# Designing a minibinder against a Halobacillus DUF3221 protein

The target is a DUF3221 domain-containing protein from Halobacillus.

Target sequence: MKRALFFFLMILIFTACHPGQGEGGLLSKKQVLTIKPDADYIEMKDGAVYTHGVDWIEEKDYTKGERVGIVEEGMANHLPVGAELYTTKEPSGVLIAEYSGDTKRYLVAMGE

Starting binder: QPPAFIRTARRYVRFIRRMLRKRKKNGNDDDDDEDIEELVDDMTYHLMDYFKEKGEYYSYEVIRAALLLLLLQ

Co-folded model of the target and the binder:
């Protein structure tokens, strides 16, 4: 363990000269749909894409936060226009969508 | 070029930092250790799923340690 941790730390130090390069790491809608053509998604106005169907977020206790948007034409493929989008009060990558009393959780899509 | 594991983990750390900055801007001015820990826990699972989709299996503890170490930078 100590040798593996030391080696891991040396790798981190070696790469430290590139911390915080401004690349997003957020997947575009095209990238998300290339990976999973039937993804249930929301594309926000800033280009961030969120997807439904992630098991671990369904297990967490999230508190509905502030409303950050309403689904407009073309923003989502399963949610209807007019669905409300909320942050969580806890810091997370999750949006809570609400329509007709039902809720769904969407997780920000990240990758290379 | 850094290894793919570190490049990916760094992107997750950037997301963590962005979320924490937004909380400070909105008047949640305590760097609440609980808030940081909750977000790191979420991103640990997120990154575990990312690698699992690629056929790579890292333990929770390894990924959490990597994220925390990168946050210290």
């Amino acid at each position: 363990m100590k040798r593996a941790l030391f080696f891991f730390l040396m790798i981190l130090i070696f790469t430290a000269c590139h911390p915080g390069q401004g690349e997003g790491g957020l997947l575009s809608k095209k990238q998300v749909l290339t990976i999973k053509p039937d993804a249930d998604y929301i594309e926000m106005k800033d280009g961030a894409v969120y997807t439904h169907g992630v098991d671990w977020i369904e297990e967490k206790d999230y508190t509905k936060g502030e409303r950050v948007g309403i689904v407009e034409e073309g923003m989502a493929n399963h949610l209807p226009v007019g669905a409300e989008l909320y942050t969580t009060k806890e810091p997370s990558g999750v949006l809570i969508a609400e329509y007709s009393g039902d809720t769904k959780r969407y997780l920000v899509a990240m990758g290379e | 070029q850094p290894p793919a594991f570190i490049r990916t983990a760094r992107r997750y750390v950037r997301f963590i930092r962005r979320m924490l900055r937004k909380r400070k801007k909105n008047g949640n001015d305590d760097d609440d250790d609980e808030d940081i820990e909750e977000l790191v826990d979420d991103m640990t699972y997120h990154l575990m799923d990312y690698f699992k989709e690629k056929g790579e299996y890292y333990s929770y503890e390894v990924i959490r340690a990597a994220l925390l170490l990168l946050l210290l930078q």

Every structure and binding outcome described here is a computational prediction, not a measurement.

## The binder's first two helices

The first mutant carries D35->Y in helix 2, and it is expected to be a weaker binder than the starting design, which is the reference until a mutant improves on it. Both aspartate and tyrosine rest against target P91, but with the ring present the binder sits differently. Binder R23 loses its contact with P91 and its hydrogen bond to the target K89 backbone, and binder H46 loses its hydrogen bond to the target V108 backbone. New contacts, such as binder R14 against target G24, apparently do not make up for these losses.

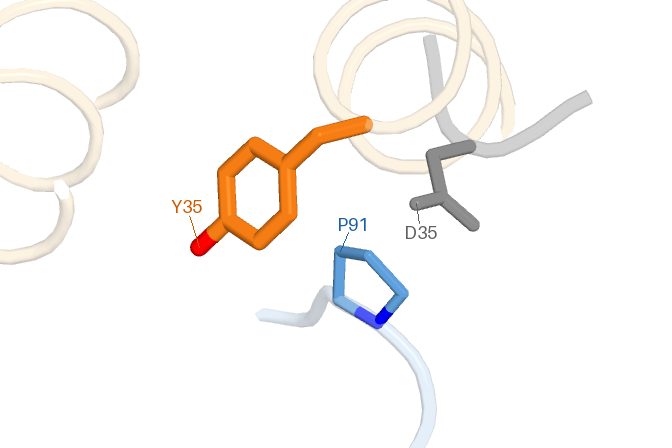
D35->Y beside target P91, with the old side chain in gray, the new one in orange and the target in blue. Only one of the repeated predictions is pictured each time, with dashes for its possible hydrogen bonds; the discussion ignores those that don't recur across predictions.

Pairing F5->M in helix 1 with D49->S in helix 2 is computed to be strongly unfavorable. Position 5 has no lasting contact with the target as either residue. Binder D49 hydrogen bonds to target W56, presumably through the indole NH, whereas the shorter serine only grazes it. That lost bond is a plausible cause, although this mutant cannot separate the two edits.

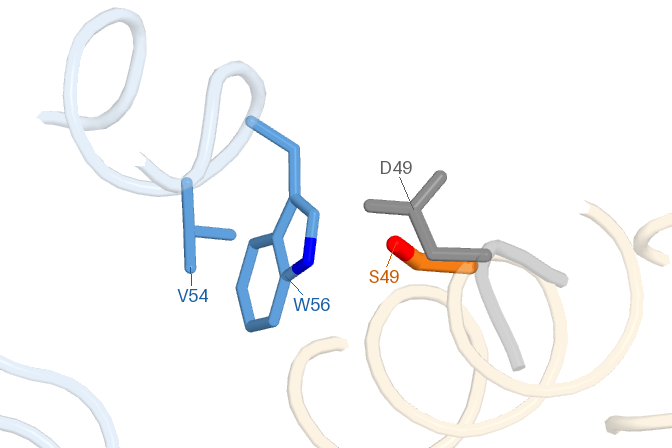
D49->S next to target V54 and W56.

With F5->D and Y12->W, both in helix 1, the design is expected to be a much weaker binder. In the reference, binder Y12 lies against target M110 and F5 makes no persistent target contact. The mutant cannot be placed reliably on the target, so there are no new contacts to compare. The added charge, the larger ring or both could be responsible.

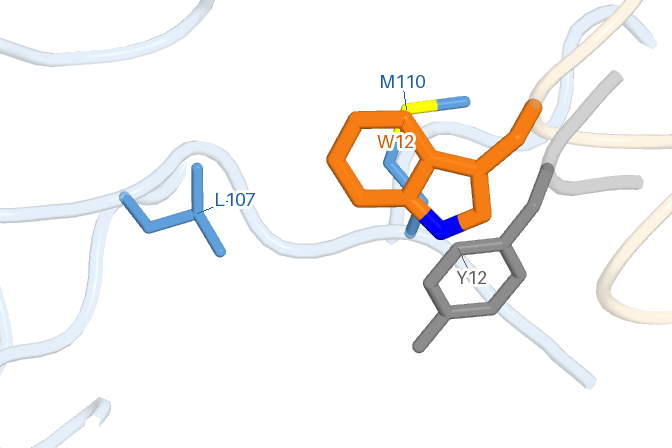
Y12->W with target L107 and M110.

## Helix 2 along target W56 and K60

D42->E lengthens a helix 2 side chain by one methylene and is computed to be unfavorable. The aspartate nestles among target W56, K60 and Y62, forming a salt bridge with the lysine and a hydrogen bond with the tyrosine. Glutamate still meets W56 but gives up both polar links, reaching instead to target S92 and the backbone of G93. Since the charge is unchanged, the placement of the carboxylate seems to be what matters.

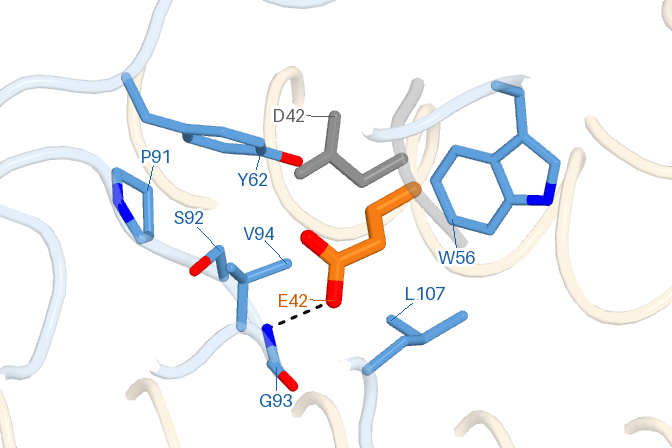
D42->E among target W56, Y62, S92 and G93.

A weaker binder is also expected from D42->Q. Glutamine keeps the hydrogen bond to target Y62 and adds one to the target P91 backbone, but a neutral amide cannot form the salt bridge with target K60. The binder also moves, and its R11 leaves target E112. Together, the glutamate and glutamine results suggest that this site prefers a side chain that is both short and acidic.

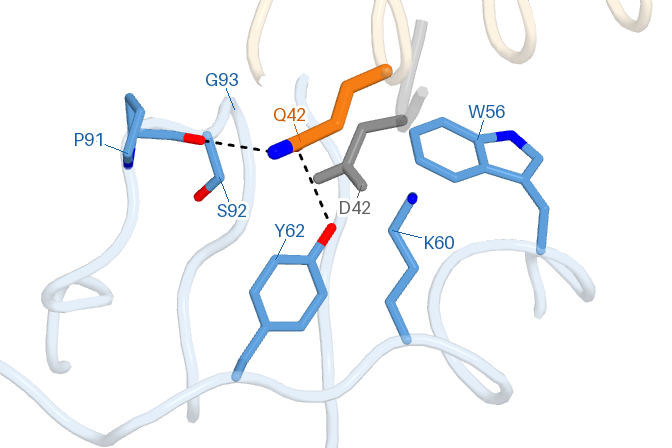
D42->Q surrounded by target W56, K60, Y62, P91 and S92.

One residue earlier, D41->S makes no appreciable difference to predicted binding. The salt bridge to target K60 becomes a hydrogen bond from serine, and binder H46 gains contact with target V108. The charge at 41 may be dispensable because binder D42 still pairs with the same lysine. The reference keeps D41.

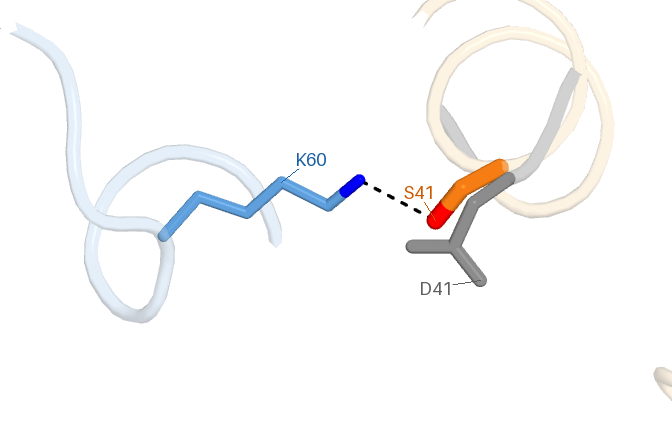
D41->S beside target K60.

The helix 2 combination of L39->V and D49->E is computed to be highly unfavorable. Binder L39 spans target P91 and S92, while the smaller valine reaches only P91, with binder M19 now meeting S92. At position 49, glutamate loses the hydrogen bond to target W56 and hardly reaches that residue. Either change could contribute.

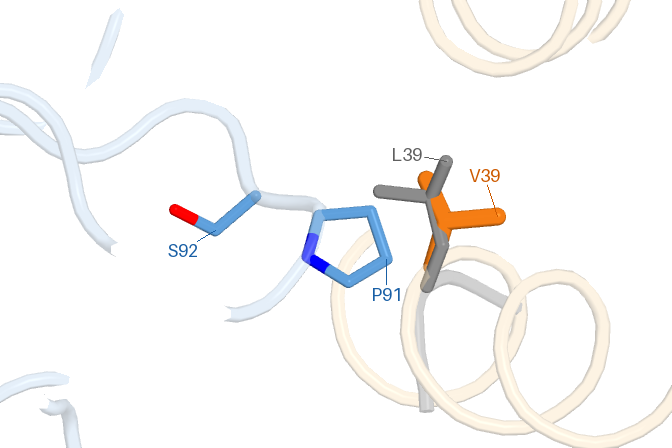
L39->V against target P91 and S92.

On its own, D49->E is expected to give a much weaker binder, so the previous result does not need the valine to explain it. Here glutamate does lie against target W56, but again without the hydrogen bond. Such bonds depend on distance and angle, and the likely reading is that aspartate fits where serine is too short and glutamate too long.

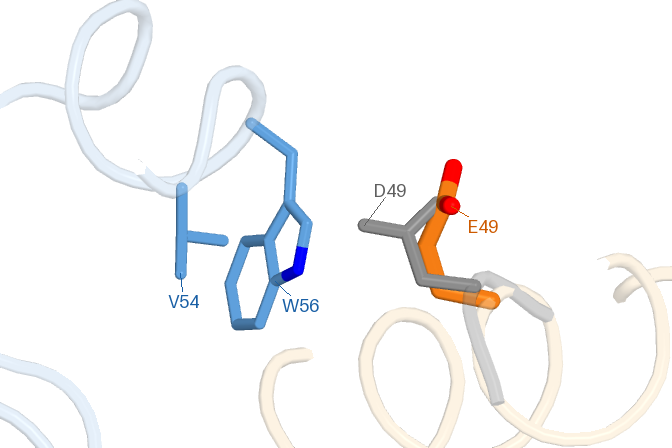
D49->E near target V54 and W56.

## The target stretch from L107 to E112

H46->N, in helix 2, is computed to be very unfavorable. The histidine fits among target W56, L107 and M110 and hydrogen bonds to the target V108 backbone. With asparagine, no dependable bound arrangement emerges. An amide can also donate a hydrogen bond, but this one may be too short to reach the backbone while filling the space.

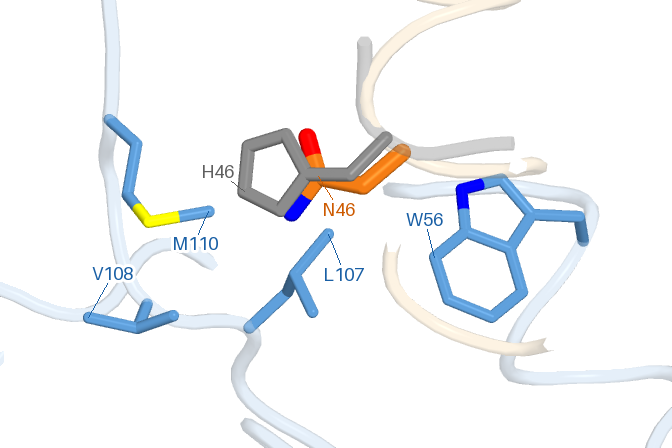
H46->N amid target W56, L107, V108 and M110.

Back in helix 1, the Y12->E mutant is expected to be a far weaker binder. The edit removes the aromatic ring lying on target M110, and the binder's position becomes uncertain. Methionine pairs well with aromatic faces, so a carboxylate, which is costly to shield from water, is probably a poor substitute.

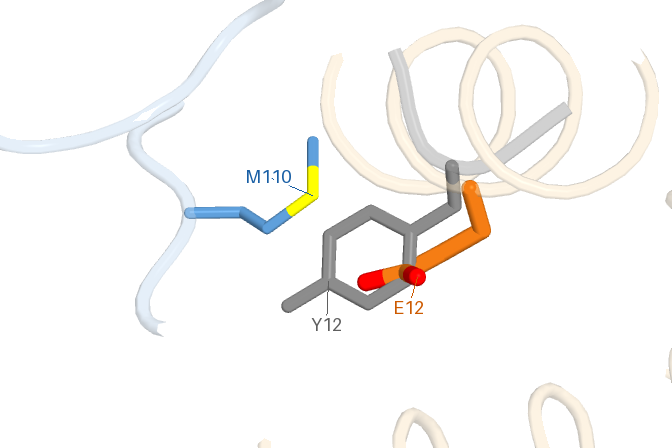
Y12->E next to target M110.

Introducing D42->R and Y50->R together in helix 2 is computed to be strongly unfavorable. In the reference, binder D42 pairs with target K60, and binder Y50 covers target G111 and E112. The mutant has no well-defined placement. A long cation beside K60 would plausibly turn attraction into repulsion, but the effect of losing the tyrosine cannot be separated from that.

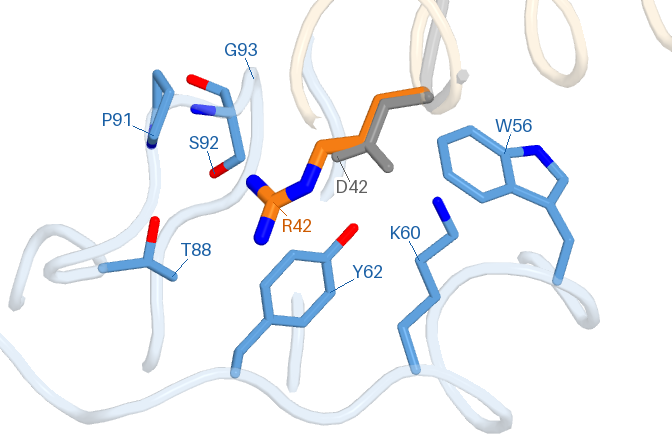
D42->R near target W56, K60 and Y62, with the mutant superimposed on the earlier design's pose.

The H46->Q mutant is expected to be a much stronger binder, and it becomes the reference. Glutamine keeps the histidine's contacts with target W56, L107 and M110, along with the hydrogen bond to the V108 backbone. Elsewhere, binder R11 gains a hydrogen bond to the target E112 backbone.

The nearly unchanged contacts do not fully explain so large a gain. Glutamine can put its amide nitrogen about as far out as histidine's outer ring nitrogen, which asparagine cannot, and its flexibility may allow a better bonding angle. That interpretation fits all three residues at this position.

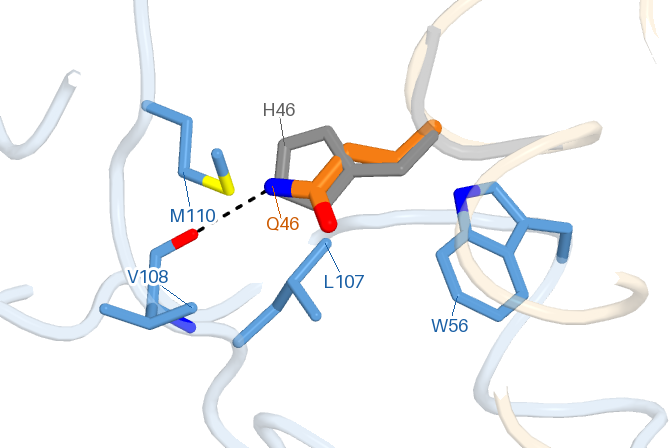
H46->Q with target W56, L107, V108 and M110.

## The target loops around P91 and E112

With Q46 carried forward, R23->A in helix 1 is computed to be unfavorable. Arginine lies along target P91 and hydrogen bonds to the target K89 backbone, and alanine is too small to do either. Binder E38, which touches P91 in this reference, loses that contact too, while binder Y45 gains one with target K60. The arginine appears to help secure the binder against the P91 loop.

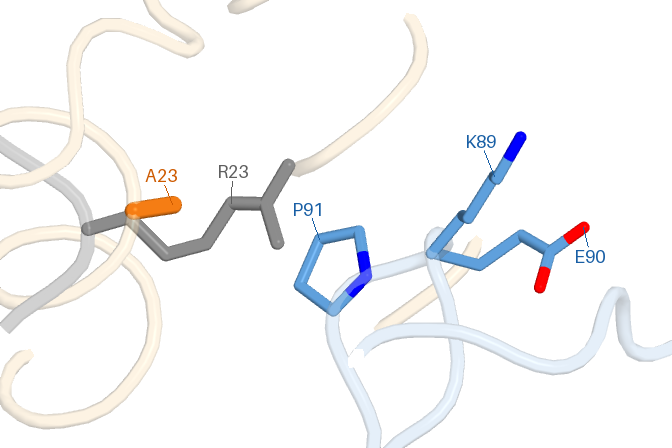
R23->A beside target K89, E90 and P91.

L39->I plus D49->N is expected to produce a much weaker binder. The reference has binder L39 against target P91 and binder D49 bonded to target W56, but the mutant's placement is too uncertain to read contacts from. Both edits preserve size: isoleucine moves the branch closer to the backbone, and asparagine is a neutral, generally poorer hydrogen bond acceptor. The earlier sensitivity of position 49 makes the asparagine a suspect, without clearing the isoleucine.

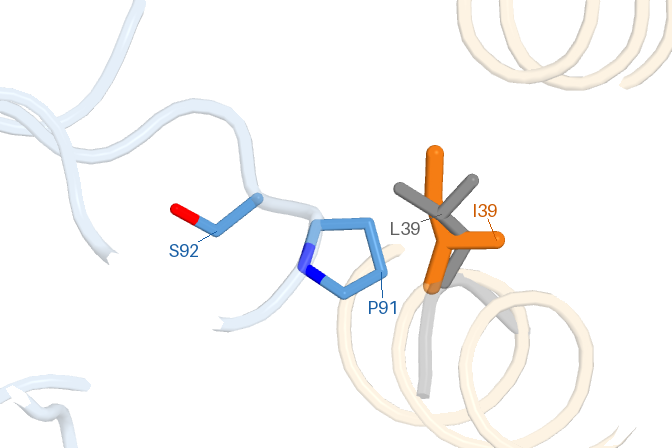
L39->I by target P91 and S92, with the mutant overlaid on the earlier design's pose.

Removing a helix 1 side chain with R11->G is computed to be roughly neutral. The arginine's contact and backbone hydrogen bond with target E112 disappear, and glycine only brushes target G24, G25 and M110. As the binder resettles, its L39 picks up target S92, its Q46 loses target M110 and its Y50 loses E112. The contacts do not show why this costs so little, but the result suggests that the R11 hydrogen bond is not the main benefit of H46->Q. The reference keeps R11.

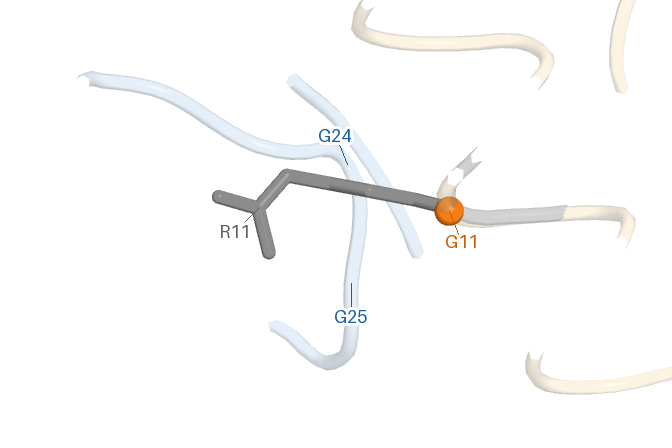
R11->G near target G24 and G25, with the old binder superimposed on the new pose.

The mutant with Y12->W and Y50->F is expected to bind about as well as the reference, and neither edit is kept. Tryptophan stays on target M110 and adds a hydrogen bond to the target G111 backbone, while phenylalanine covers G111 and E112 as tyrosine does. Binder M19 and L39 gain contact with target S92, and binder M43 replaces Q46 against M110. The tyrosine hydroxyls therefore look dispensable here. Tolerance of W12 also casts suspicion on F5->D in the earlier pair, although the background differs.

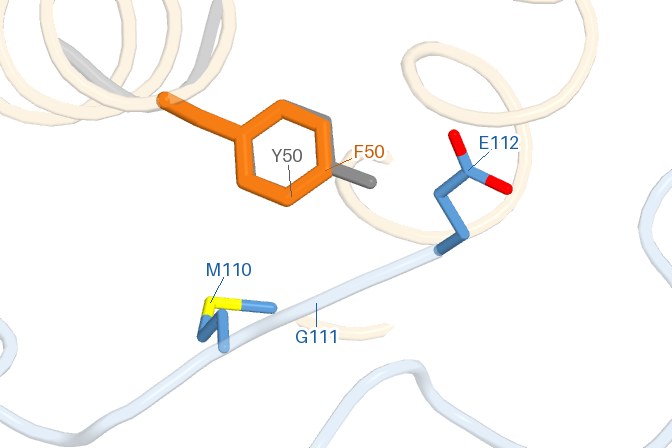
Y50->F with target M110, G111 and E112, showing the old binder fitted onto the new pose.

Combining R23->E with D35->L is computed to be very unfavorable. Both original residues touch target P91, and the mutant yields no trustworthy model of the complex. Glutamate cannot donate the hydrogen bond that arginine gives the target K89 backbone, and it may be repelled by target E90. This agrees with the alanine result at 23, though the leucine's share is unknown.

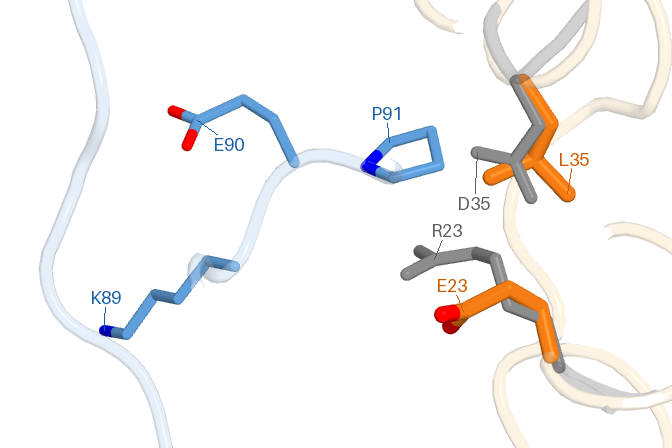
R23->E and D35->L near target K89, E90 and P91, with the mutant aligned to the earlier design's pose.

The charge reversal E38->K in helix 2 leaves predicted binding essentially unchanged and is not carried forward. Glutamate touches target E90 and P91, whereas lysine keeps only P91, and binder Y45 gains contact with target K60. Lysine might seem a natural partner for E90, but no salt bridge appears, which suggests that charge matters little at this position.

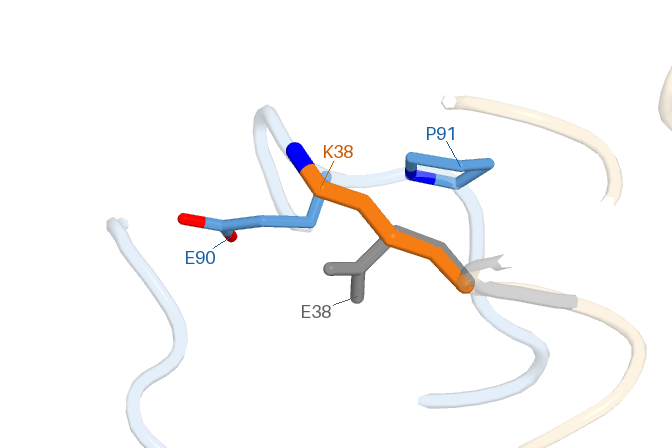
E38->K beside target E90 and P91, with the old binder overlaid on the new pose.

Together, E38->H and Y50->L in helix 2 are computed to be favorable, and both enter the reference. Histidine retains the contacts with target E90 and P91, and leucine those with target G111 and E112. What is new is that binder K54 reaches E112 and forms a salt bridge. The smaller leucine may make room for that lysine, and histidine may sit more comfortably than an acid beside E90, but neither edit is tested alone.

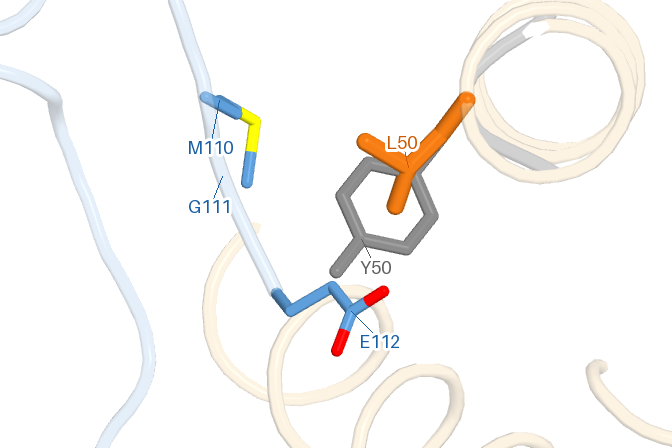
Y50->L by target M110, G111 and E112, with the old binder aligned to the new pose.

## The whole interface

The best design carries E38->H, H46->Q and Y50->L, and it is expected to be a much stronger binder than the start, with a confidently predicted interface.

Final binder: QPPAFIRTARRYVRFIRRMLRKRKKNGNDDDDDEDIEHLVDDMTYQLMDLFKEKGEYYSYEVIRAALLLLLLQ

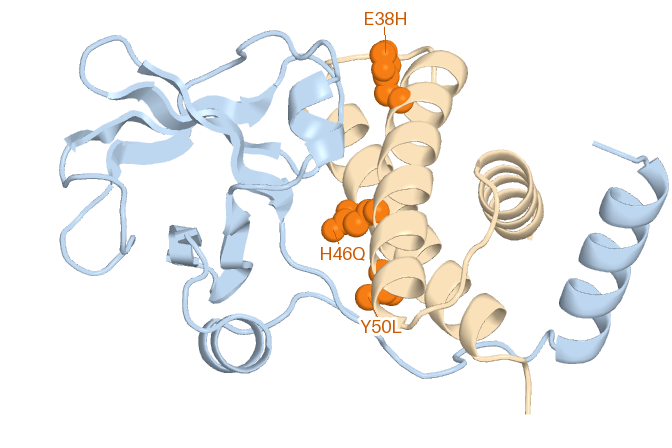
The final complex, with the target in pale blue, the binder in pale orange and the side chains that differ from the start as orange spheres.

The predictions favor a binder whose helix 2 places polar side chains of the appropriate length around target W56. That means aspartate at 42 for target K60 and Y62, glutamine at 46 for the target V108 backbone, and aspartate at 49 for W56 itself. From helix 1, they favor an aromatic residue at 12 against target M110 and arginine at 23 for the target K89 backbone. Binder F15 and Y45 supply further nonpolar contact, though neither is varied, and L39 is changed only alongside D49.

The edges look more permissive. Histidine at 38 and leucine at 50 are favored as a pair, with binder K54 reaching target E112, while serine at 41 and glycine at 11 are tolerated. The predictions argue against lengthening D42 or D49, neutralizing D42, shortening 46 to asparagine, putting an acid at 12, truncating R23 or placing tyrosine at 35. Around target W56, a single methylene can greatly change predicted binding, so even conservative edits need checking.